# Mutating a minibinder against ribosomal protein L9

The target is 50S ribosomal protein L9 from Gulosibacter.

Target sequence: MAKVILTHEVNGLGEAGDVVEVKNGYARNYLVPQGYAVHWTSGGELQVAALRKAREARELKTVEEAKALKASLEAAIVKVYVKAGADGRLFGSVRPADVADAVAEQGIGTIDKRKVIFPAPVKTLGDHFIIVKLGNDIEAKTKLQVIQAR

Starting binder: SEEEREKIRRVLRELLEEMRREFENGGFGEFDDSEEFRKLMREMEELVDNGDFEEAFDLYDEFVEKYFQQ

This is the structural model for those sequences.
Amino acid sequence: MAKVILTHEVNGLGEAGDVVEVKNGYARNYLVPQGYAVHWTSGGELQVAALRKAREARELKTVEEAKALKASLEAAIVKVYVKAGADGRLFGSVRPADVADAVAEQGIGTIDKRKVIFPAPVKTLGDHFIIVKLGNDIEAKTKLQVIQAR
Amino acid sequence: SEEEREKIRRVLRELLEEMRREFENGGFGEFDDSEEFRKLMREMEELVDNGDFEEAFDLYDEFVEKYFQQ
Repeated sequence: MAKVILTHEVNGLGEAGDVVEVKNGYARNYLVPQGYAVHWTSGGELQVAALRKAREARELKTVEEAKALKASLEAAIVKVYVKAGADGRLFGSVRPADVADAVAEQGIGTIDKRKVIFPAPVKTLGDHFIIVKLGNDIEAKTKLQVIQAR
Repeated sequence: SEEEREKIRRVLRELLEEMRREFENGGFGEFDDSEEFRKLMREMEELVDNGDFEEAFDLYDEFVEKYFQQ
């Protein structure tokens, strides 16, 4: 068994600043070479405090970024260009990827298409509302404008 | 927001204080320590004061890789 300090979150093991015991090979061949952990030393307790403080700062930064993106999304109209019939009905529906691409192309930011929530399928041209989950229990109620493409 | 950015700055200043305390207590080993560390601390302090938090995190990550793995 090897005692290591995590420098990053590792699923199933812990978070940055956690001291864990793992099999020697796991530390030597994966965690340490990948930069996910460092070996415990006699000074390790002193280093843990700094790593935990850095984790706290990063968590605050992540929340700040999500709130900023929420504000940008809610202030914008996301325009998606699709093909529609003469009556304004789509031949399918707006997909999450179409929304993510539009958000990026408009310079609003980057969103995860898997976090795009359609309260109802979007099958017509015009204005719709959708929900974009941004992490940390932060959501953006986003205006979607579906426009006829040529 | 400015409120959230100020929270980040405050916590990053606490990080710098912890790093300084650990250095004074010999927590970073026998690496070439006094001048290189002081330069790092000045650079990080300036970045944090200016609100350049991503650059401060990048510099901290470099420090971790260099000093914690030796």

All structures and binding outcomes below are computed predictions, not measurements.

## E4F, F28M and D61E

The starting binder is our first working design. Its E4 lies against target E64 and forms a salt bridge with K67, its F28 touches target Q47, and its D61 pairs with target R58.

The mutant carrying E4F, F28M and D61E is predicted to bind far less well than the working design. It has no reliable placement on the target, so there are no new contacts to read, and the blame cannot be divided among the mutations.

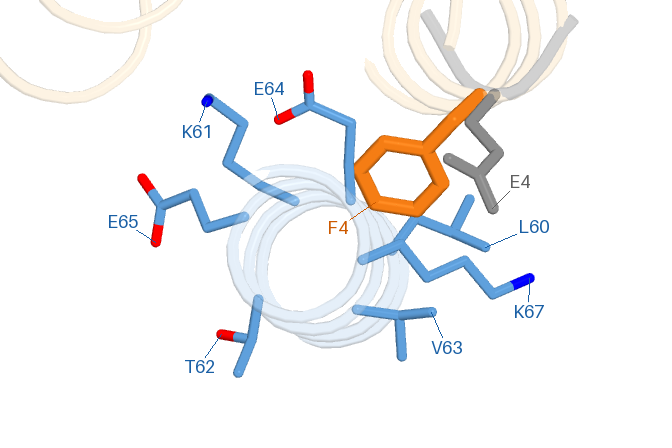
E4F overlaid on the earlier pose near target V63, E64 and K67, with the old side chain gray, the new one orange and target residues blue. Only one of the repeated predictions is pictured each time, with dashes for its possible hydrogen bonds; the text counts only contacts that most of the models share.

## M19W

Binder M19, in helix 1, only grazes target A50. With M19W, modelled binding is much weaker than the working design's, and no convincing complex forms. So slight a contact hardly explains this, though a bulky indole might crowd the interface or the binder's own helices.

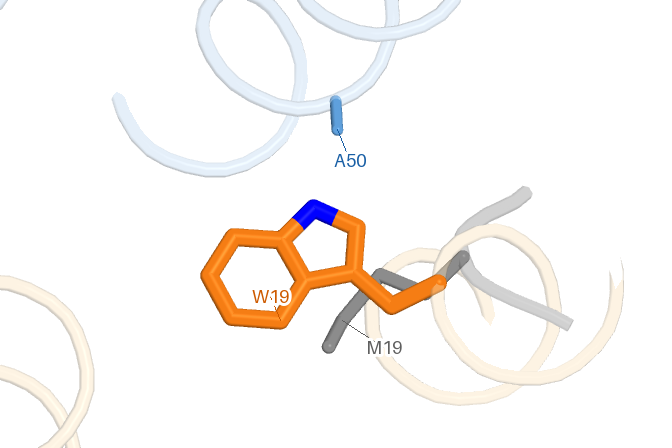
M19W beside target A50.

## E14D

Binder E14 rests against target K53 and forms a salt bridge with it, while sitting near the like-charged target E56. The predicted affinity of E14D comes out far behind the working design, with no dependable pose. Aspartate keeps the charge but is a methylene shorter, which suggests that reach matters here.

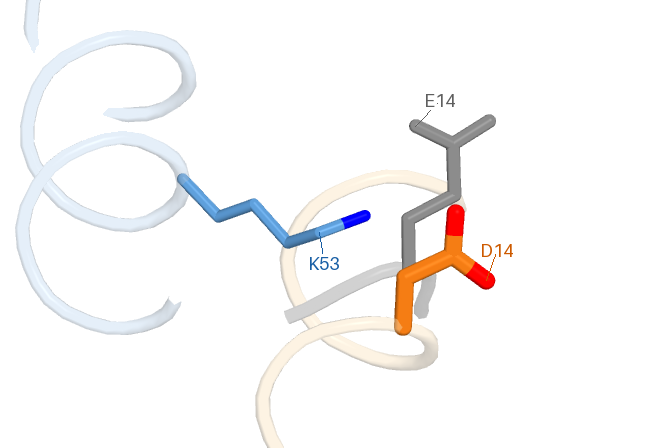
E14D beside target K53.

## I8D

Binder I8 nestles among L60, K61 and E64 on a helical stretch of the target. The binder carrying I8D is expected to underperform the working design by a wide margin. Its position becomes uncertain, probably because a carboxylate is costly to bury against a leucine and the carbon stems of the neighboring side chains.

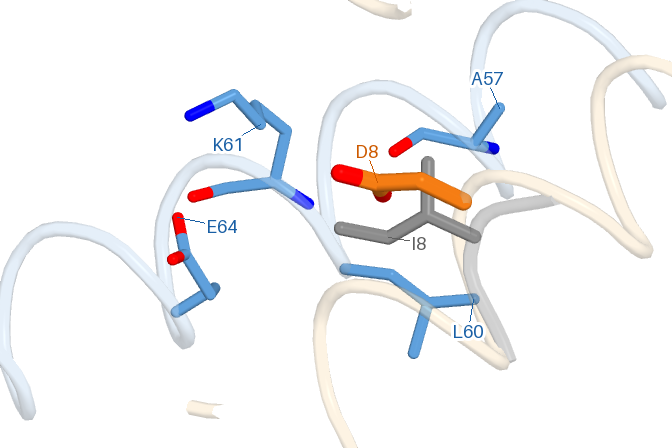
I8D overlaid on the earlier pose among target A57, L60, K61 and E64.

## E14T

This mutation puts a small, neutral side chain in place of the glutamate paired with target K53. E14T is computed to bind much more weakly than the working design, and the complex is unresolved. Threonine cannot make the salt bridge, and its branched shape is a poor fit for a helix, so either could contribute.

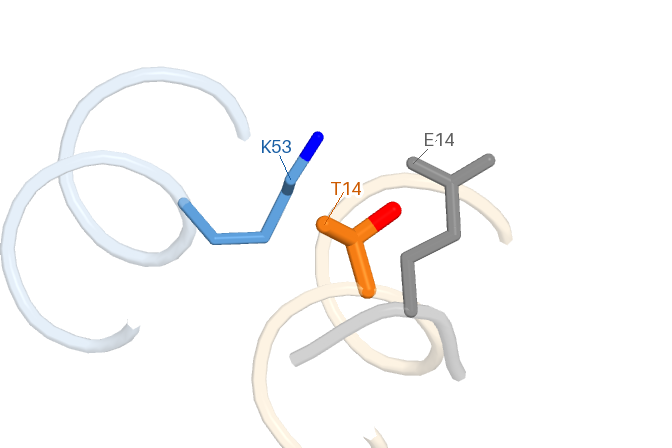
E14T overlaid on the earlier pose next to target K53.

## E18Q, F57D and Y60E

Binder E18 touches target A49 and A50. From helix 3, binder F57 covers target A57, R58 and K61, and binder Y60 covers target L51 and A54.

In predicted affinity, the triple mutant falls far behind the working design and finds no settled binding mode. Trading aromatic rings for acids over a largely nonpolar surface is the likeliest cause, although no mutation is isolated.

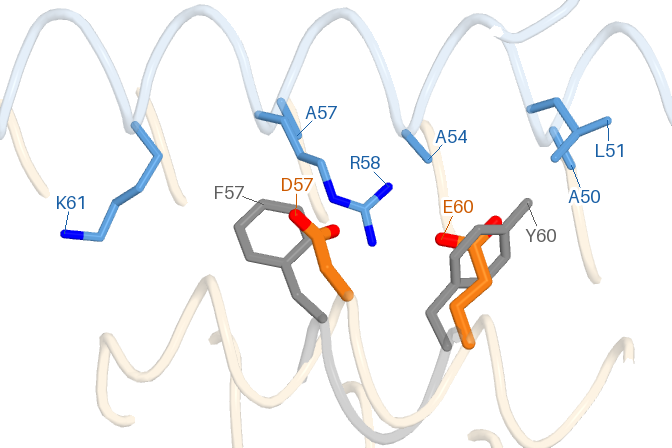
F57D and Y60E overlaid on the earlier pose, facing target L51, A54, A57, R58 and K61.

## R5E

Binder R5 leans on target E64. The binder carrying R5E is predicted to do far worse than the working design and cannot be placed with confidence. Reversing the charge sets one acid beside another, so repulsion is a reasonable explanation.

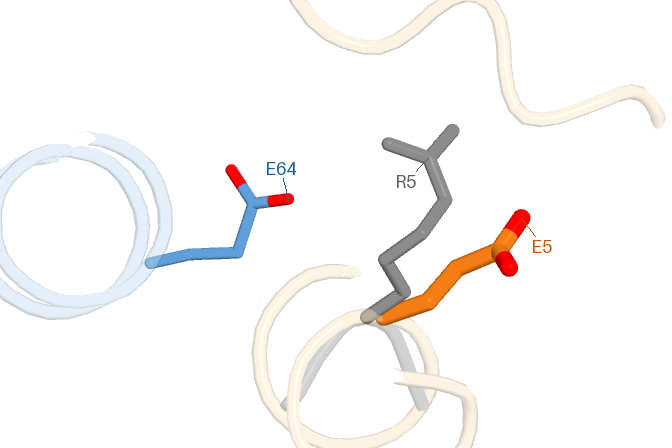
R5E overlaid on the earlier pose next to target E64.

## R5N, L15F and N25F

Binder R5 contacts target E64, binder L15 sits among target A50, K53 and A54, and binder N25 just brushes target L46.

With R5N, L15F and N25F together, modelled binding is much weaker than the working design's, and no clear pose emerges. Small alanines let a partner helix come close, so a ring at position 15 may not fit, but the other mutations could matter as much.

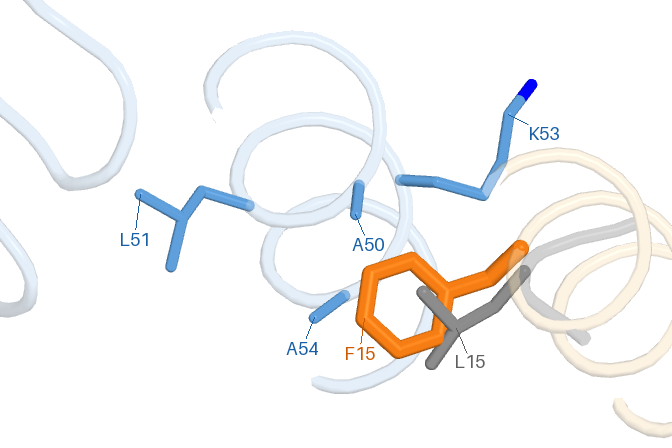
L15F overlaid on the earlier pose among target A50, L51, K53 and A54.

## E14L

Here the binder glutamate that bridges to target K53 becomes a helix-friendly hydrophobe. The expected affinity of E14L trails far behind the working design, with no trustworthy complex. Leucine could in principle lie along the lysine's stem, so this result, alongside aspartate and threonine, suggests that the position needs both length and negative charge.

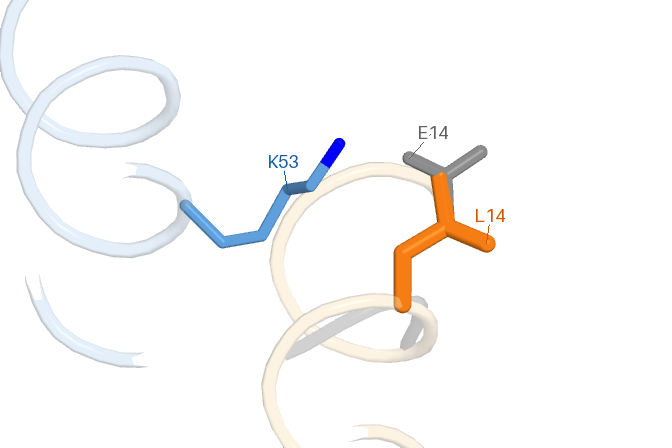
E14L overlaid on the earlier pose beside target K53.

## E4K

Binder E4 touches target E64 and is ion-paired with target K67. The binder carrying E4K is predicted to fall far short of the working design, and its placement is unreliable. Beyond removing the salt bridge, lysine brings a positive charge toward K67, and that repulsion may be the trouble.

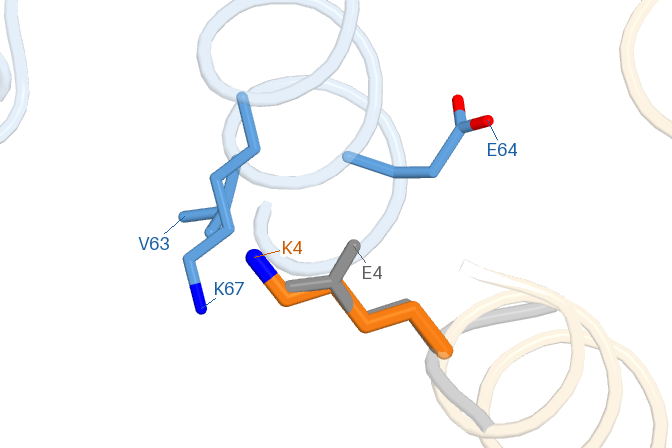
E4K overlaid on the earlier pose near target V63, E64 and K67.

## E22V

Binder E22, late in helix 1, lies on target L46 and hydrogen bonds to the backbone of target A50. E22V is computed to bind much more strongly than the working design and is carried forward.

V22 contacts target L46 and Q47. Binder R21 and N25 now also close around L46, and binder Y60 gains a hydrogen bond to the target A50 backbone, while the backbone of binder G27 loses its bond to target Q47. A compact nonpolar side chain probably suits the leucine better than an acid does and lets this end of the helix settle in.

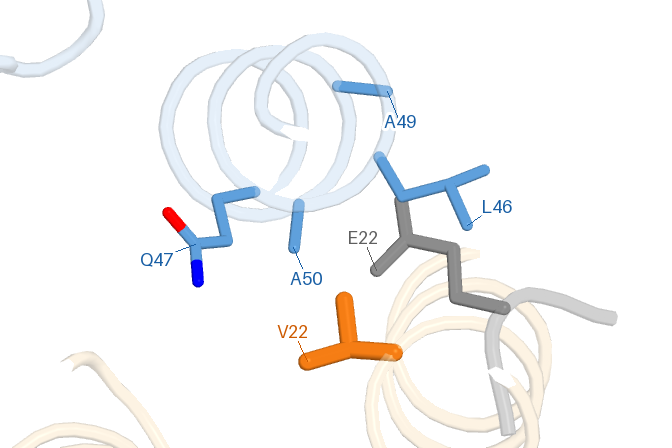
E22V with target L46, Q47, A49 and A50.

## E4I, Y60F and Q69S

In the working design, now containing V22, binder E4 still meets target E64 and K67. Binder Y60 rests on target A54 and hydrogen bonds to the target backbone at A50 and L51. Binder Q69, in the tail, touches target V38.

The predicted affinity of this mutant comes out ahead, so E4I, Y60F and Q69S all join the working design.

I4 lies against target V63 and E64, giving up the salt bridge. F60 loses the hydroxyl's bonds but covers target A50, L51 and A54. S69 hydrogen bonds to the backbone of target H39, in a strand, and touches target T41. Binder K7 also picks up target L60. Better nonpolar matching and an anchored tail may both help, but no single mutation can claim the gain.

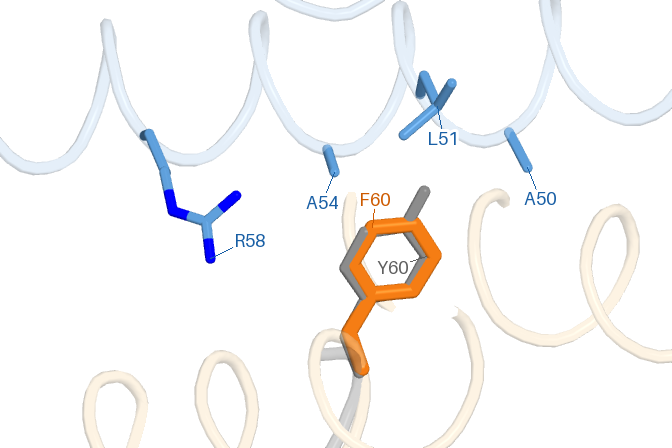
Y60F with target A50, L51, A54 and R58.

## D61Q

Binder D61 forms a salt bridge with target R58. The binder carrying D61Q is predicted to roughly match the working design, which keeps D61. Q61 gives up the bridge and only skims target H8, so that charge pair seems to contribute little overall.

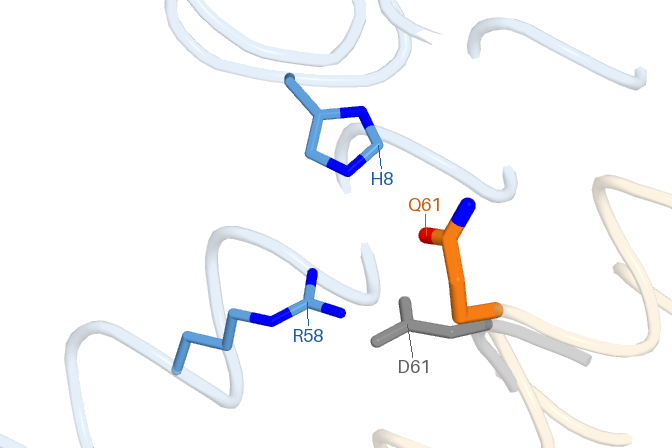
D61Q with target H8 and R58.

## V11I, E14K and L15M

These binder positions surround target K53. V11 also touches target E56, A57 and L60, E14 supplies the salt bridge, and L15 also touches target A50 and A54.

With V11I, E14K and L15M, modelled binding is much weaker than the working design's.

The mutant still docks. M15 keeps leucine's partners, but I11 loses target A57 and L60, and K14 lies against K53 with no salt bridge. Binder I4 gains target K67, while binder S69 loses its bond to target H39. Setting lysine against lysine fits the earlier losses at position 14, though the poorer seating at position 11 may share responsibility.

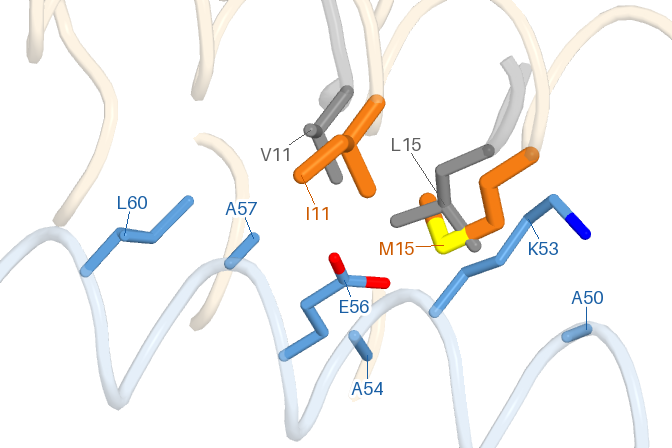
V11I and L15M with target A50, K53, A54, E56, A57 and L60.

## R5N, V11E and S69A

In the working design, binder R5 forms a salt bridge with target E64, binder V11 sits among target K53, E56, A57 and L60, and binder S69 engages target H39 and T41.

This mutant's computed affinity lands far behind, with no credible pose. Asparagine lacks the charge for the bridge, alanine lacks serine's hydroxyl, and glutamate puts an acid in a snug site beside target E56. Any of these could hurt.

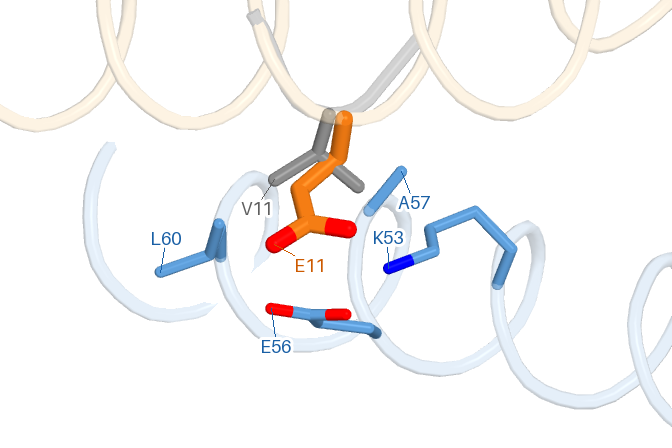
V11E overlaid on the earlier pose among target K53, E56, A57 and L60.

## V11L, N25Q and F57I

Binder V11 and F57 both meet target A57, with V11 extending to target K53, E56 and L60, and F57 to target R58 and K61. Binder N25 rests on target L46.

The binder carrying V11L, N25Q and F57I is expected to underperform the working design badly, and its docking is uncertain. Each mutation preserves polarity, which points to shape as the problem without telling us where.

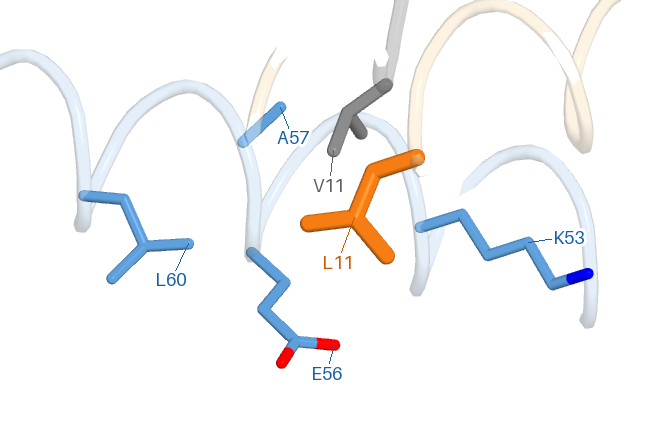
V11L with target K53, E56, A57 and L60.

## L15Q

Binder L15 fills the space over target A50 and A54, beside K53. L15Q is predicted to bind much more weakly than the working design and yields no well-defined complex. Glutamine is similar in size, but its amide would probably shed water without finding partners among the alanine methyl groups.

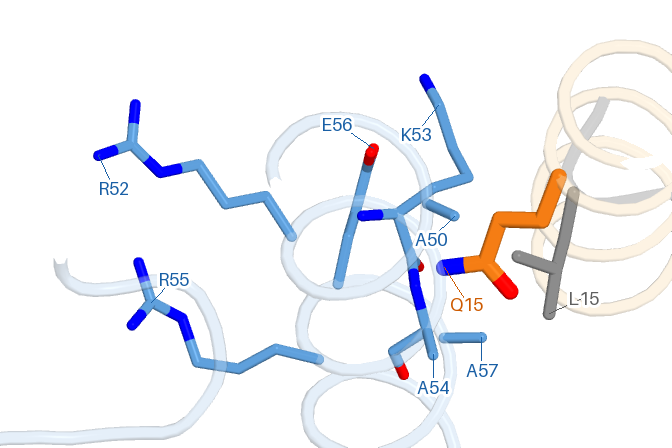
L15Q overlaid on the earlier pose along the target helix, including A50, K53, A54 and A57.

## L15Y

The same leucine, over target A50, K53 and A54, now becomes aromatic. The modelled affinity of L15Y comes out far behind the working design, again without a reliable pose. Tyrosine is likely too large and rigid for this close approach, which would also fit the earlier mutant containing L15F.

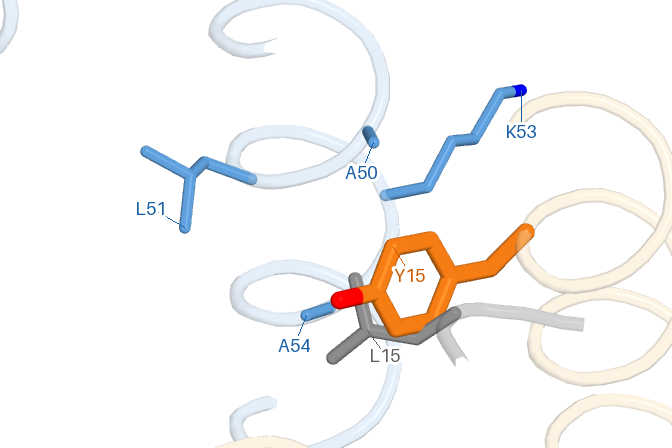
L15Y with target A50, L51, K53 and A54.

## S69Y

Binder S69 hydrogen bonds to the target H39 backbone and lies against target T41. The binder carrying S69Y is predicted to underperform the working design, so serine stays.

Y69 makes only glancing contact with target T7, and binder V64 loses its own contact with T7. The ring probably cannot tuck in where serine does, which displaces the tail.

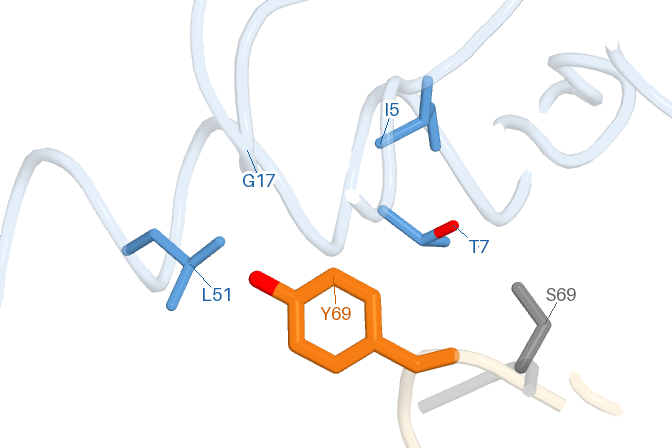
S69Y, with the old binder overlaid on the new pose, near target I5, T7, G17 and L51.

## The resulting design and what the target wants

The best design overall carries E4I, E22V, Y60F and Q69S. It has a confidently modelled interface and is predicted to bind far better than the starting binder.

Final sequence: SEEIREKIRRVLRELLEEMRRVFENGGFGEFDDSEEFRKLMREMEELVDNGDFEEAFDLFDEFVEKYFSQ

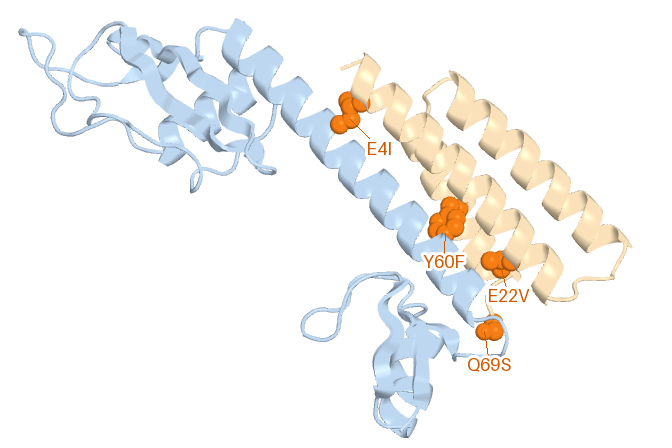
The whole final complex, with the target pale blue, the binder pale orange and the side chains that differ from the start as orange spheres.

The predictions favor a closely fitted nonpolar face along the target's helical stretch from L46 to E64. On binder helix 1, that means I8 against target L60 and K61, V11 over target A57, L15 over target A50 and A54, and V22 against target L46. Valine at 22 is the one gain traced to a single mutation. On helix 3, binder F57 and F60 supply aromatic cover, and F68 in the tail reaches target V38, Q47 and L51. Binder I4, F60 and S69 are favored as a set, and at 69 a small hydrogen-bonding side chain fares better than tyrosine.

Among the binder's charges, the predictions favor glutamate at 14 for target K53 and arginine at 5 for target E64, whereas the acid at 61 appears replaceable by glutamine. They argue against acids at 5 and 8, lysine at 4, polar or aromatic residues at 15, tryptophan at 19, and shortening or neutralizing E14. Changes at 11 and 57 also look risky, though that evidence comes only from combined mutants.